# Designing a minibinder for phosphoglycolate phosphatase

The target is phosphoglycolate phosphatase from Methanopyrus kandleri.

Target sequence: MTSLVITDIDGTITGDDRAVHLKCIRYLRELQKRGIPVGIATGNTLCYSRSAATLLGFEGPLIAENGGIVAVDDEEISTVPEEDIELIQEAYRELRRRLGVRRTEPPGLRRTEVAIYRDVPIEEVERVLDGLGYSGRIEVVDTGFAYHLKSKRVDKGKGLLVICERLGIDPDDVVAIGDGDNDAPLLKAAGLGVAPANATENVKRIADVVLDAENGEGVATFLRKLLEEVDA

Starting binder sequence: SSDEDYKEIMKLKKEIDWDELDGINPDIKNLIFELIEFALILLKVADKENRRKLIKKIIGIIREILKSQ

All structures and binding changes here are computed predictions, not laboratory measurements.

## Trial 1

The starting binder, our first working design, receives p.Lys11Glu + p.Lys29Arg + p.Leu40Ala + p.Lys48Pro. Its Lys29 rests on target Pro106 and hydrogen-bonds to the Pro107 backbone, Lys48 grazes target Asp17, and the other two make no steady contact. Is the predicted effect beneficial, detrimental or neutral?

Neutral, so the working design stays. Arg29 keeps both contacts and the other new residues make no lasting ones, which may explain why little changes.

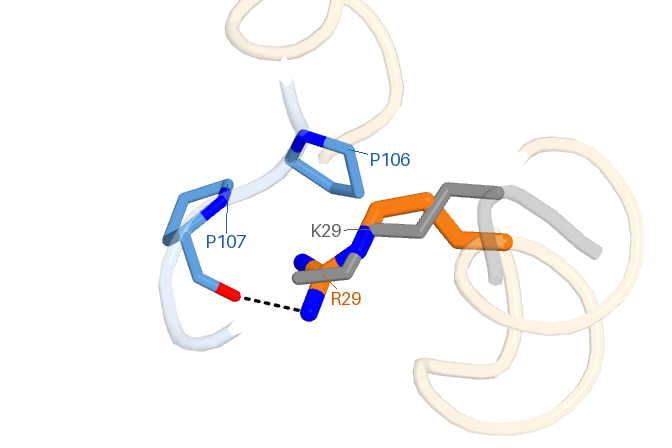
Close-up of p.Lys29Arg, with the old side chain gray, the new one orange, and target Pro106 and Pro107 blue. Dashes in these pictures mark polar contacts in a single prediction; the description keeps to bonds found in a majority of the models.

## Trial 2

Next comes p.Met10Glu + p.Phe33Lys + p.Glu37Met. Binder Met10 lies against target Phe145, Phe33 against target Glu105, Pro106 and Leu109, and Glu37 against target Tyr48. Is this variant predicted to bind worse than the working design?

Yes, worse, and it is dropped. Glu10 loses the Phe145 contact, while Lys33 still meets target Pro106 and Leu109, and Met37 keeps Tyr48. Placing charges where nonpolar side chains met largely nonpolar surfaces is a plausible cause.

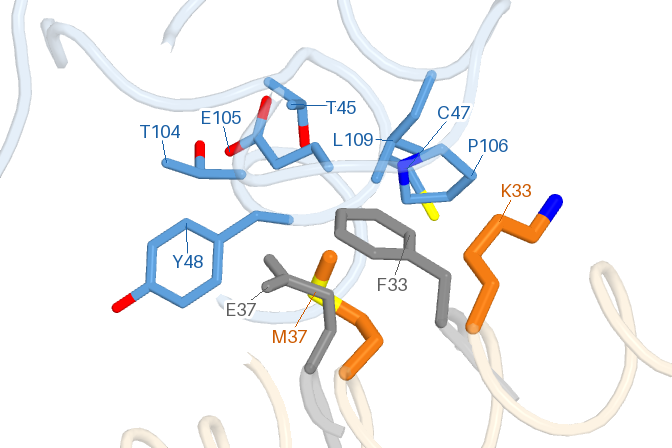
Mutations p.Phe33Lys + p.Glu37Met, with target Tyr48, Glu105, Pro106 and Leu109.

## Trial 3

Consider p.Lys13Arg + p.Glu37Gln + p.Lys44Leu. Binder Lys13, in helix 1, pairs with target Glu105 and bonds to the Thr104 backbone. In helix 3, Glu37 touches target Tyr48, while Lys44 pairs with target Asp10 and shares a backbone hydrogen bond with Val20. Is this variant expected to bind less well than the working design?

No, it is expected to bind better, and it becomes the working design. Arg13 keeps the salt bridge and adds target Tyr117 and Phe145, while Gln37 makes only glancing contacts. Leu44 keeps the backbone bond and trades its salt bridge for packing against target Val20. Added nonpolar contact probably helps, though no single mutation is isolated.

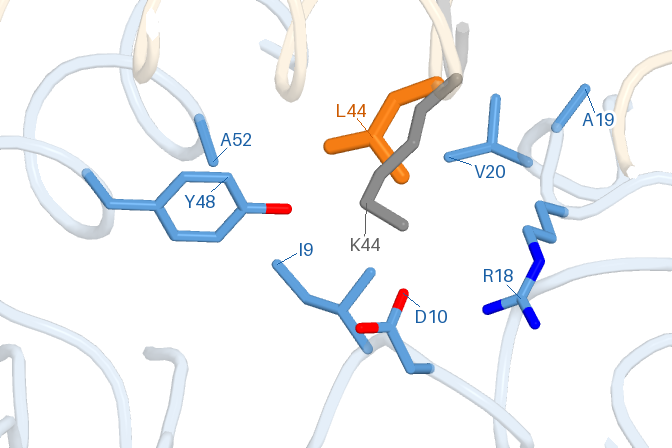
Mutation p.Lys44Leu, with target Ile9, Asp10 and Val20.

## Trial 4

All of p.Phe33Met + p.Leu40Gln + p.Leu43Val falls in helix 3. Binder Phe33 now covers target Thr45, Cys47, Glu105, Pro106 and Leu109, Leu40 meets target Tyr48, and Leu43 brushes target Arg18 and Ala19. Which word fits the prediction: beneficial, detrimental or neutral?

Neutral, and nothing is carried forward. Met33 retains target Glu105 and Pro106, Gln40 loosens on Tyr48, and Val43 settles against Arg18. These gains and losses may offset each other.

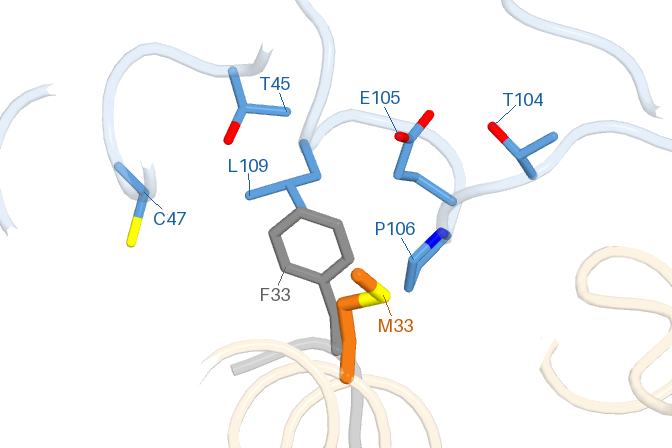
Mutation p.Phe33Met, with target Thr45, Cys47, Glu105, Pro106 and Leu109.

## Trial 5

Now take p.Asp3Trp + p.Lys14Asp + p.Asp17Leu + p.Arg51Lys. The binder's loop residues Asp3 and Asp17 form salt bridges with target Arg18 and Arg96, respectively. Its Lys14 contacts target Arg102 and Tyr117, and its Arg51 skims target Asp17 and Ala19. Is modelled binding worse?

Yes, far worse, so the working design stands. The binder cannot be placed reliably, leaving no new contacts to interpret. Removing acids beside target arginines while reversing the charge at position 14 may spoil the electrostatic match.

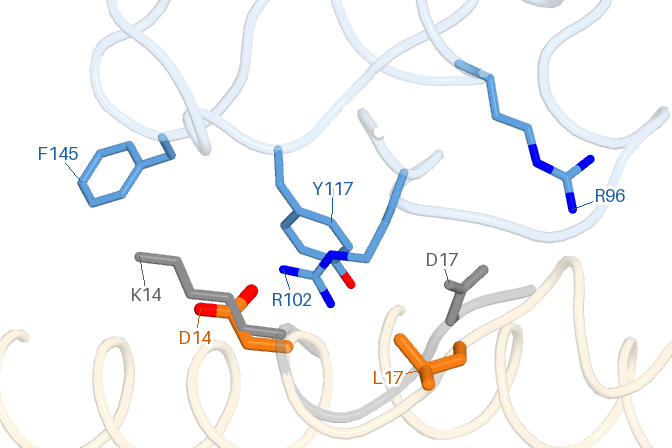
Mutations p.Lys14Asp + p.Asp17Leu, with target Arg96, Arg102, Tyr117 and Phe145.

## Trial 6

In p.Gly23Glu + p.Asp27Lys + p.Lys29Ala + p.Ile41Leu, the first two positions have no steady partner. Binder Lys29 now only grazes target Pro106, while Ile41 sits on target Tyr48, Ser51 and Leu55. Should we expect this variant to bind less well?

No, better binding is expected, and it becomes the working design. Ala29 nestles against target Pro106, and Leu41 adds target Ala52 to the existing patch. Glu23 and Lys27 remain unengaged. Leucine branches farther from the backbone than isoleucine and may fit this helical surface better, though the mutations share the credit.

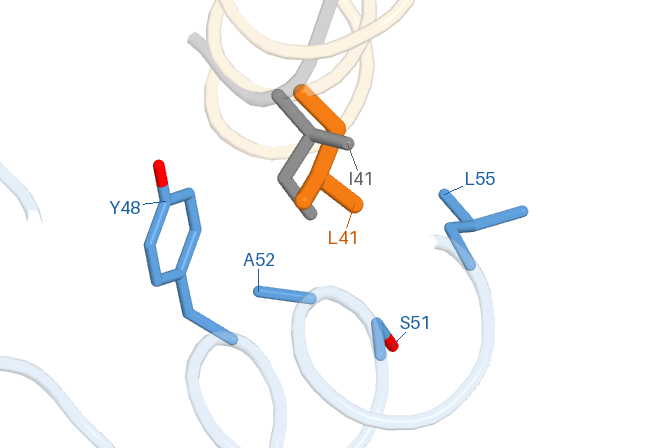
Mutation p.Ile41Leu, with target Tyr48, Ser51, Ala52 and Leu55.

## Trial 7

This trial makes p.Asp19Val + p.Asn30Trp + p.Leu41Arg + p.Leu43Tyr. Binder Asp19, in helix 2, hydrogen-bonds to target Tyr92 and pairs with Arg96 and Arg103. Binder Asn30 touches target Leu109, Leu41 covers the patch around target Ala52, and Leu43 brushes target Arg18 and Ala19. Is the computed effect beneficial, detrimental or neutral?

Strongly detrimental, and the set is discarded. Val19 cannot make aspartate's polar bonds, and Arg41 loses target Ala52 while bringing charge to a mostly nonpolar patch. Either could outweigh Trp30's wider contact with the target loop. Tyr43 touches the target only lightly.

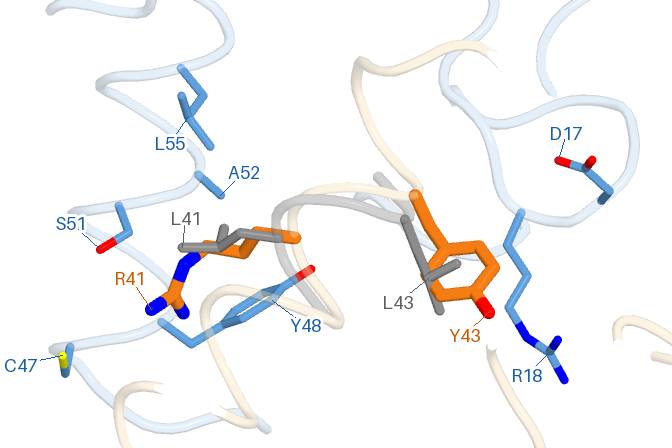
Mutations p.Leu41Arg + p.Leu43Tyr, with target Arg18, Tyr48, Ala52 and Leu55.

## Trial 8

Turn to p.Lys14Asn + p.Ile16Gln + p.Asp17Gln. Binder Lys14 pairs with target Asp119, leans on Tyr117 and bonds through its backbone to Arg102. Binder Ile16 grazes that arginine, and binder Asp17 pairs with target Arg96. Is predicted binding worse than the working design's?

Yes, worse, so these are left behind. Asn14 keeps the backbone bond and meets target Tyr117 and Phe145, but both glutamines make only faint contacts. Neutral amides cannot replace the salt bridges, a likely source of the decline.

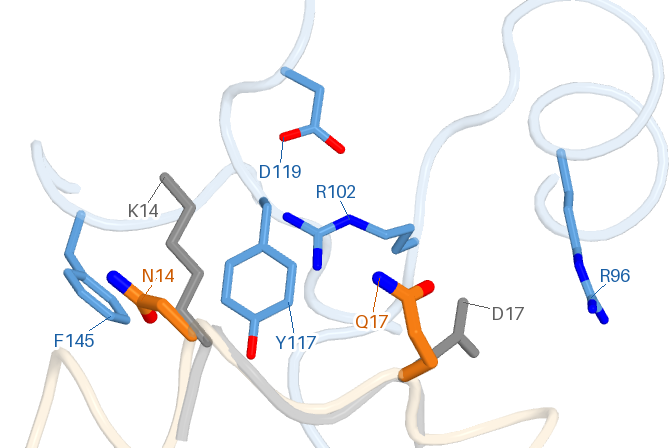
Mutations p.Lys14Asn + p.Asp17Gln, with target Arg96, Arg102, Tyr117 and Asp119.

## Trial 9

With p.Lys7Glu + p.Arg13Lys + p.Gln37Glu, positions 13 and 37 regain their starting residues. Binder Lys7 has no steady contact, Arg13 engages target Thr104, Glu105, Tyr117 and Phe145, and Gln37 meets target Asn44 and Tyr48. Is poorer binding expected?

No, comparable binding is predicted, and the working design stays. Lys13 keeps target Thr104 and Tyr117, Glu37 bonds to target Thr45 while touching Tyr48, and Glu7 remains free. This hints that Leu44 mattered in trial 3, although the surrounding sequence differs.

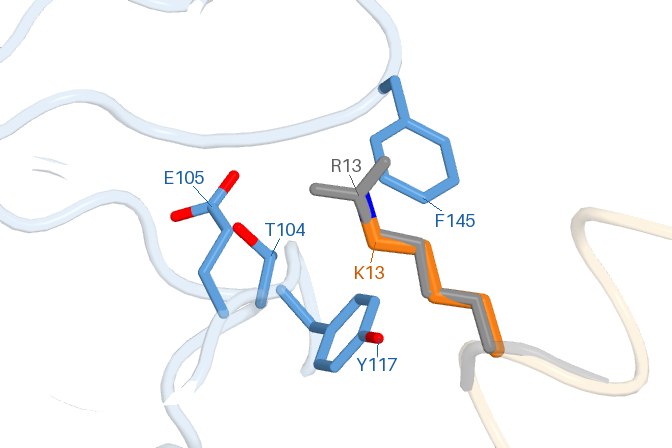
Mutation p.Arg13Lys, with target Thr104, Glu105, Tyr117 and Phe145.

## Trial 10

Here the mutations are p.Ser2His + p.Arg13Tyr + p.Lys48Arg. Binder Ser2 and Lys48 both contact target Asp17, and Arg13's contacts include a salt bridge to target Glu105. Does the prediction come out beneficial, detrimental or neutral?

Neutral, and none is adopted. His2 still touches target Asp17, but Arg48 does not. Tyr13 gives up the salt bridge yet lies against target Thr104, Tyr117 and Phe145, suggesting that packing can stand in for charge here.

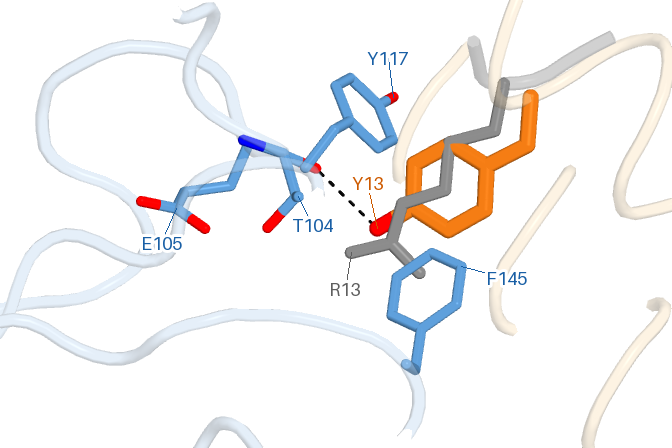
Mutation p.Arg13Tyr, with target Thr104, Glu105, Tyr117 and Phe145.

## Trial 11

Next is p.Ser2Gly + p.Asp22Ser + p.Phe33Lys. Binder Ser2 bonds to target Asp17, Asp22 rests on target Pro107, and Phe33 covers target Glu105, Pro106 and Leu109. Is this variant modelled as a worse binder?

Yes, and it is set aside. Gly2 bonds to target Asp17 through its backbone, Ser22 scarcely reaches the prolines, and Lys33 keeps its neighbors while gaining a salt bridge to target Glu105. Both Lys33 variants have lost ground, so charge may suit this spot poorly, though neither tests it alone.

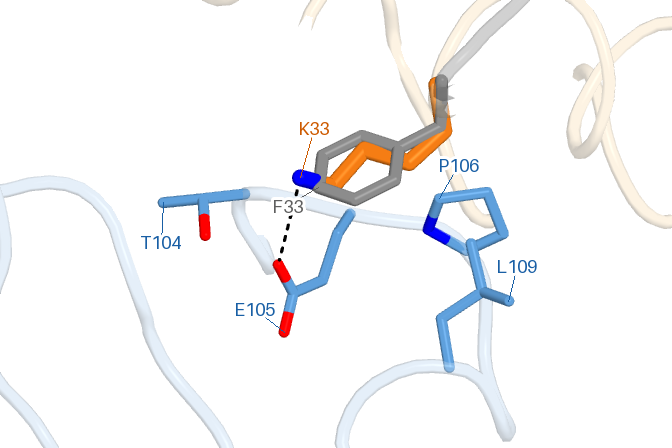
Mutation p.Phe33Lys, with target Glu105, Pro106 and Leu109.

## Trial 12

Consider p.Ile16Gln + p.Glu20Tyr + p.Asn30Gln + p.Val45Phe. Binder Ile16 and Glu20 lightly touch target Arg102 and Arg96, respectively, Asn30 meets target Leu109, and Val45 meets target Leu55. Is the variant expected to bind less well?

No, similar binding is expected, leaving the working design unchanged. Tyr20 has no steady partner, and the others keep their predecessors' partners. The larger Phe45 finds nothing beyond target Leu55, so extra bulk apparently offers little.

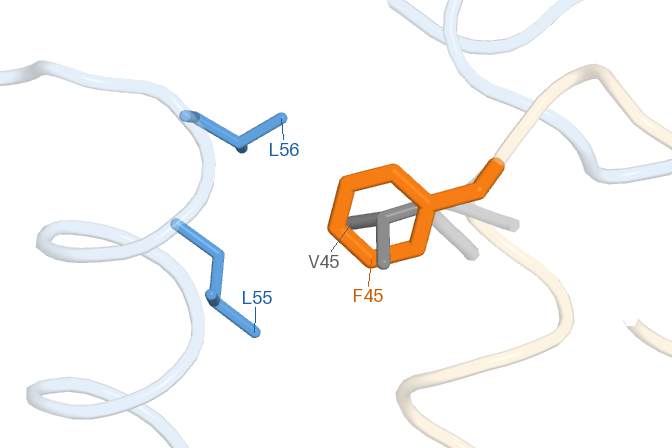
Mutation p.Val45Phe, with target Leu55 and Leu56.

## Trial 13

The set p.Phe33Met + p.Leu40Gln + p.Leu43Val returns on the current working design. Binder Phe33 covers target Glu105, Pro106 and Leu109, Leu40 only skims target Tyr48, and Leu43 brushes target Arg18 and Ala19. Is the predicted effect beneficial, detrimental or neutral?

Slightly beneficial, making this the working design. Met33 keeps target Glu105 and Pro106, while Gln40 and Val43 stay at the fringe. The contacts do not explain the small gain. Since the same set is neutral in trial 4, its effect may depend on the surrounding sequence.

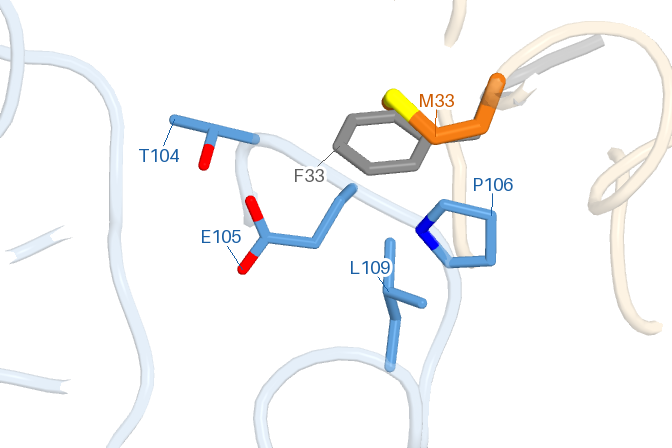
Mutation p.Phe33Met, with target Glu105, Pro106 and Leu109.

## Trial 14

Now take p.Arg13Ala + p.Leu41Ile + p.Val43Leu. Binder Arg13 engages target Thr104, Glu105 and Tyr117, Leu41 covers target Tyr48, Ser51, Ala52 and Leu55, and Val43 grazes the loop around target Arg18. Is computed binding worse?

Yes, worse, so the working design stands. Ala13 retains only its backbone bond to target Tyr117, Ile41 loses target Ala52, and Leu43 remains peripheral. Lost reach at 13 and a poorer fit at 41 are both plausible causes.

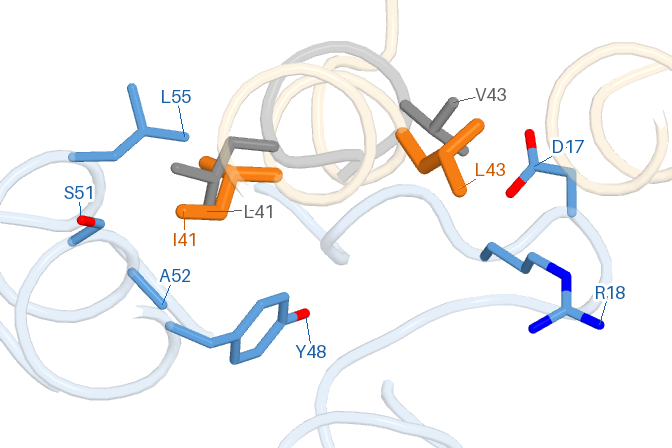
Mutations p.Leu41Ile + p.Val43Leu, with target Arg18, Tyr48, Ala52 and Leu55.

## Trial 15

This trial makes p.Asp3Trp + p.Arg13Asn + p.Lys14Trp + p.Trp18Lys. Binder Asp3 brushes target Asp17 and Arg18, while Arg13 and Lys14 pair with target Glu105 and Asp119, respectively. Binder Trp18 lies along the target loop from Arg103 to Pro106, bonding to the Thr104 backbone. Is this variant predicted to bind less well than the working design?

Yes, predicted binding is much weaker, and the variant is dropped. Trp3 and Trp14 gain packing, and Asn13 and Lys18 hydrogen-bond to target Tyr117, but both salt bridges vanish. Lys18 still follows the loop, though a flexible, positive chain is probably a poor substitute for a broad ring near target arginines.

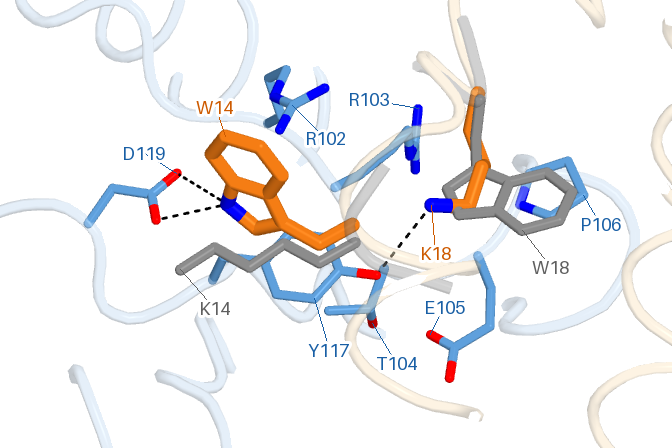
Mutations p.Trp18Lys + p.Lys14Trp, with target Arg102 through Pro106, Tyr117 and Asp119.

## Trial 16

Turn to p.Ser2Asp + p.Gln37Met + p.Leu44Ile. Binder Ser2 grazes target Asp17, Gln37 rests on target Tyr48, and Leu44 meets target Ile9 and Val20. Is the modelled effect beneficial, detrimental or neutral?

Neutral, and the working design is retained. Asp2 pairs with target Arg18, and Met37 adds target Thr45 and Cys47. Ile44 loses target Ile9 but keeps its packing and backbone bond with Val20. These changes may balance out.

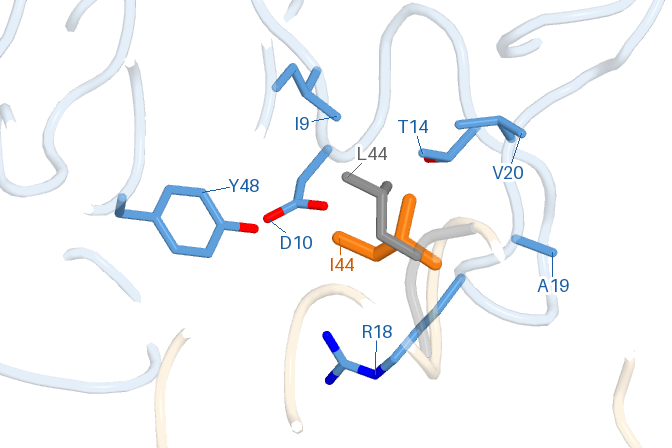
Mutation p.Leu44Ile, with target Ile9, Asp10, Thr14 and Val20.

## What this target wants from a binder

The best design comes from trial 13 and also carries the mutations of trials 3 and 6. It is predicted to bind far better than the start, with a confidently modelled interface.

Final binder sequence: SSDEDYKEIMKLRKEIDWDELDEINPKIANLIMELIQFAQLLVLVADKENRRKLIKKIIGIIREILKSQ

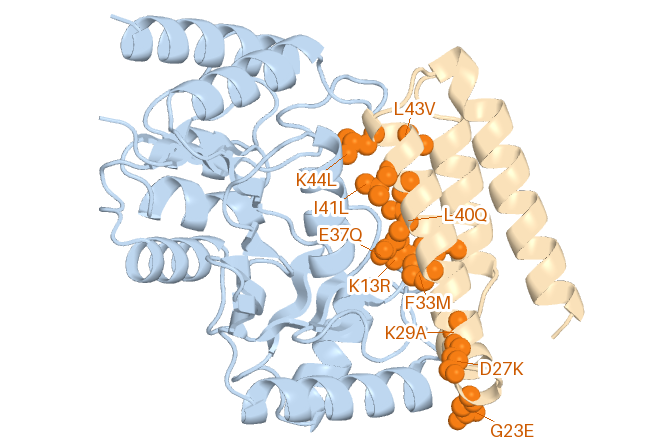
The whole final complex, with the target pale blue, the binder pale orange, and side chains that differ from the start as orange spheres.

Because mutations always come in groups, preferences at single positions are inferences. Around the target's Arg102 to Pro107 loop, the predictions favor a broad aromatic residue at binder position 18 and a long side chain at 13, where arginine, lysine and tyrosine all serve. They also favor matched charges: binder Asp19 against target Arg96 and Arg103, and binder Lys14 near target Asp119. Binder Asp17 may help, although its salt bridge can disappear without a predicted penalty.

Along binder helix 3, the predictions favor nonpolar contact: Ala29 and methionine or phenylalanine at 33 against target Pro106, Leu41 against the target's Tyr48 to Leu55 surface, and leucine or isoleucine at 44 beside target Val20, with the backbone bond intact. Valine suffices at 45, and positions 2 and 37 tolerate variety.

The predictions argue against lysine at binder positions 18 or 33, arginine at 41, short side chains at 13, and removing the charges at 14, 17 and 19. In the variants tried, new contacts elsewhere do not make up for these changes.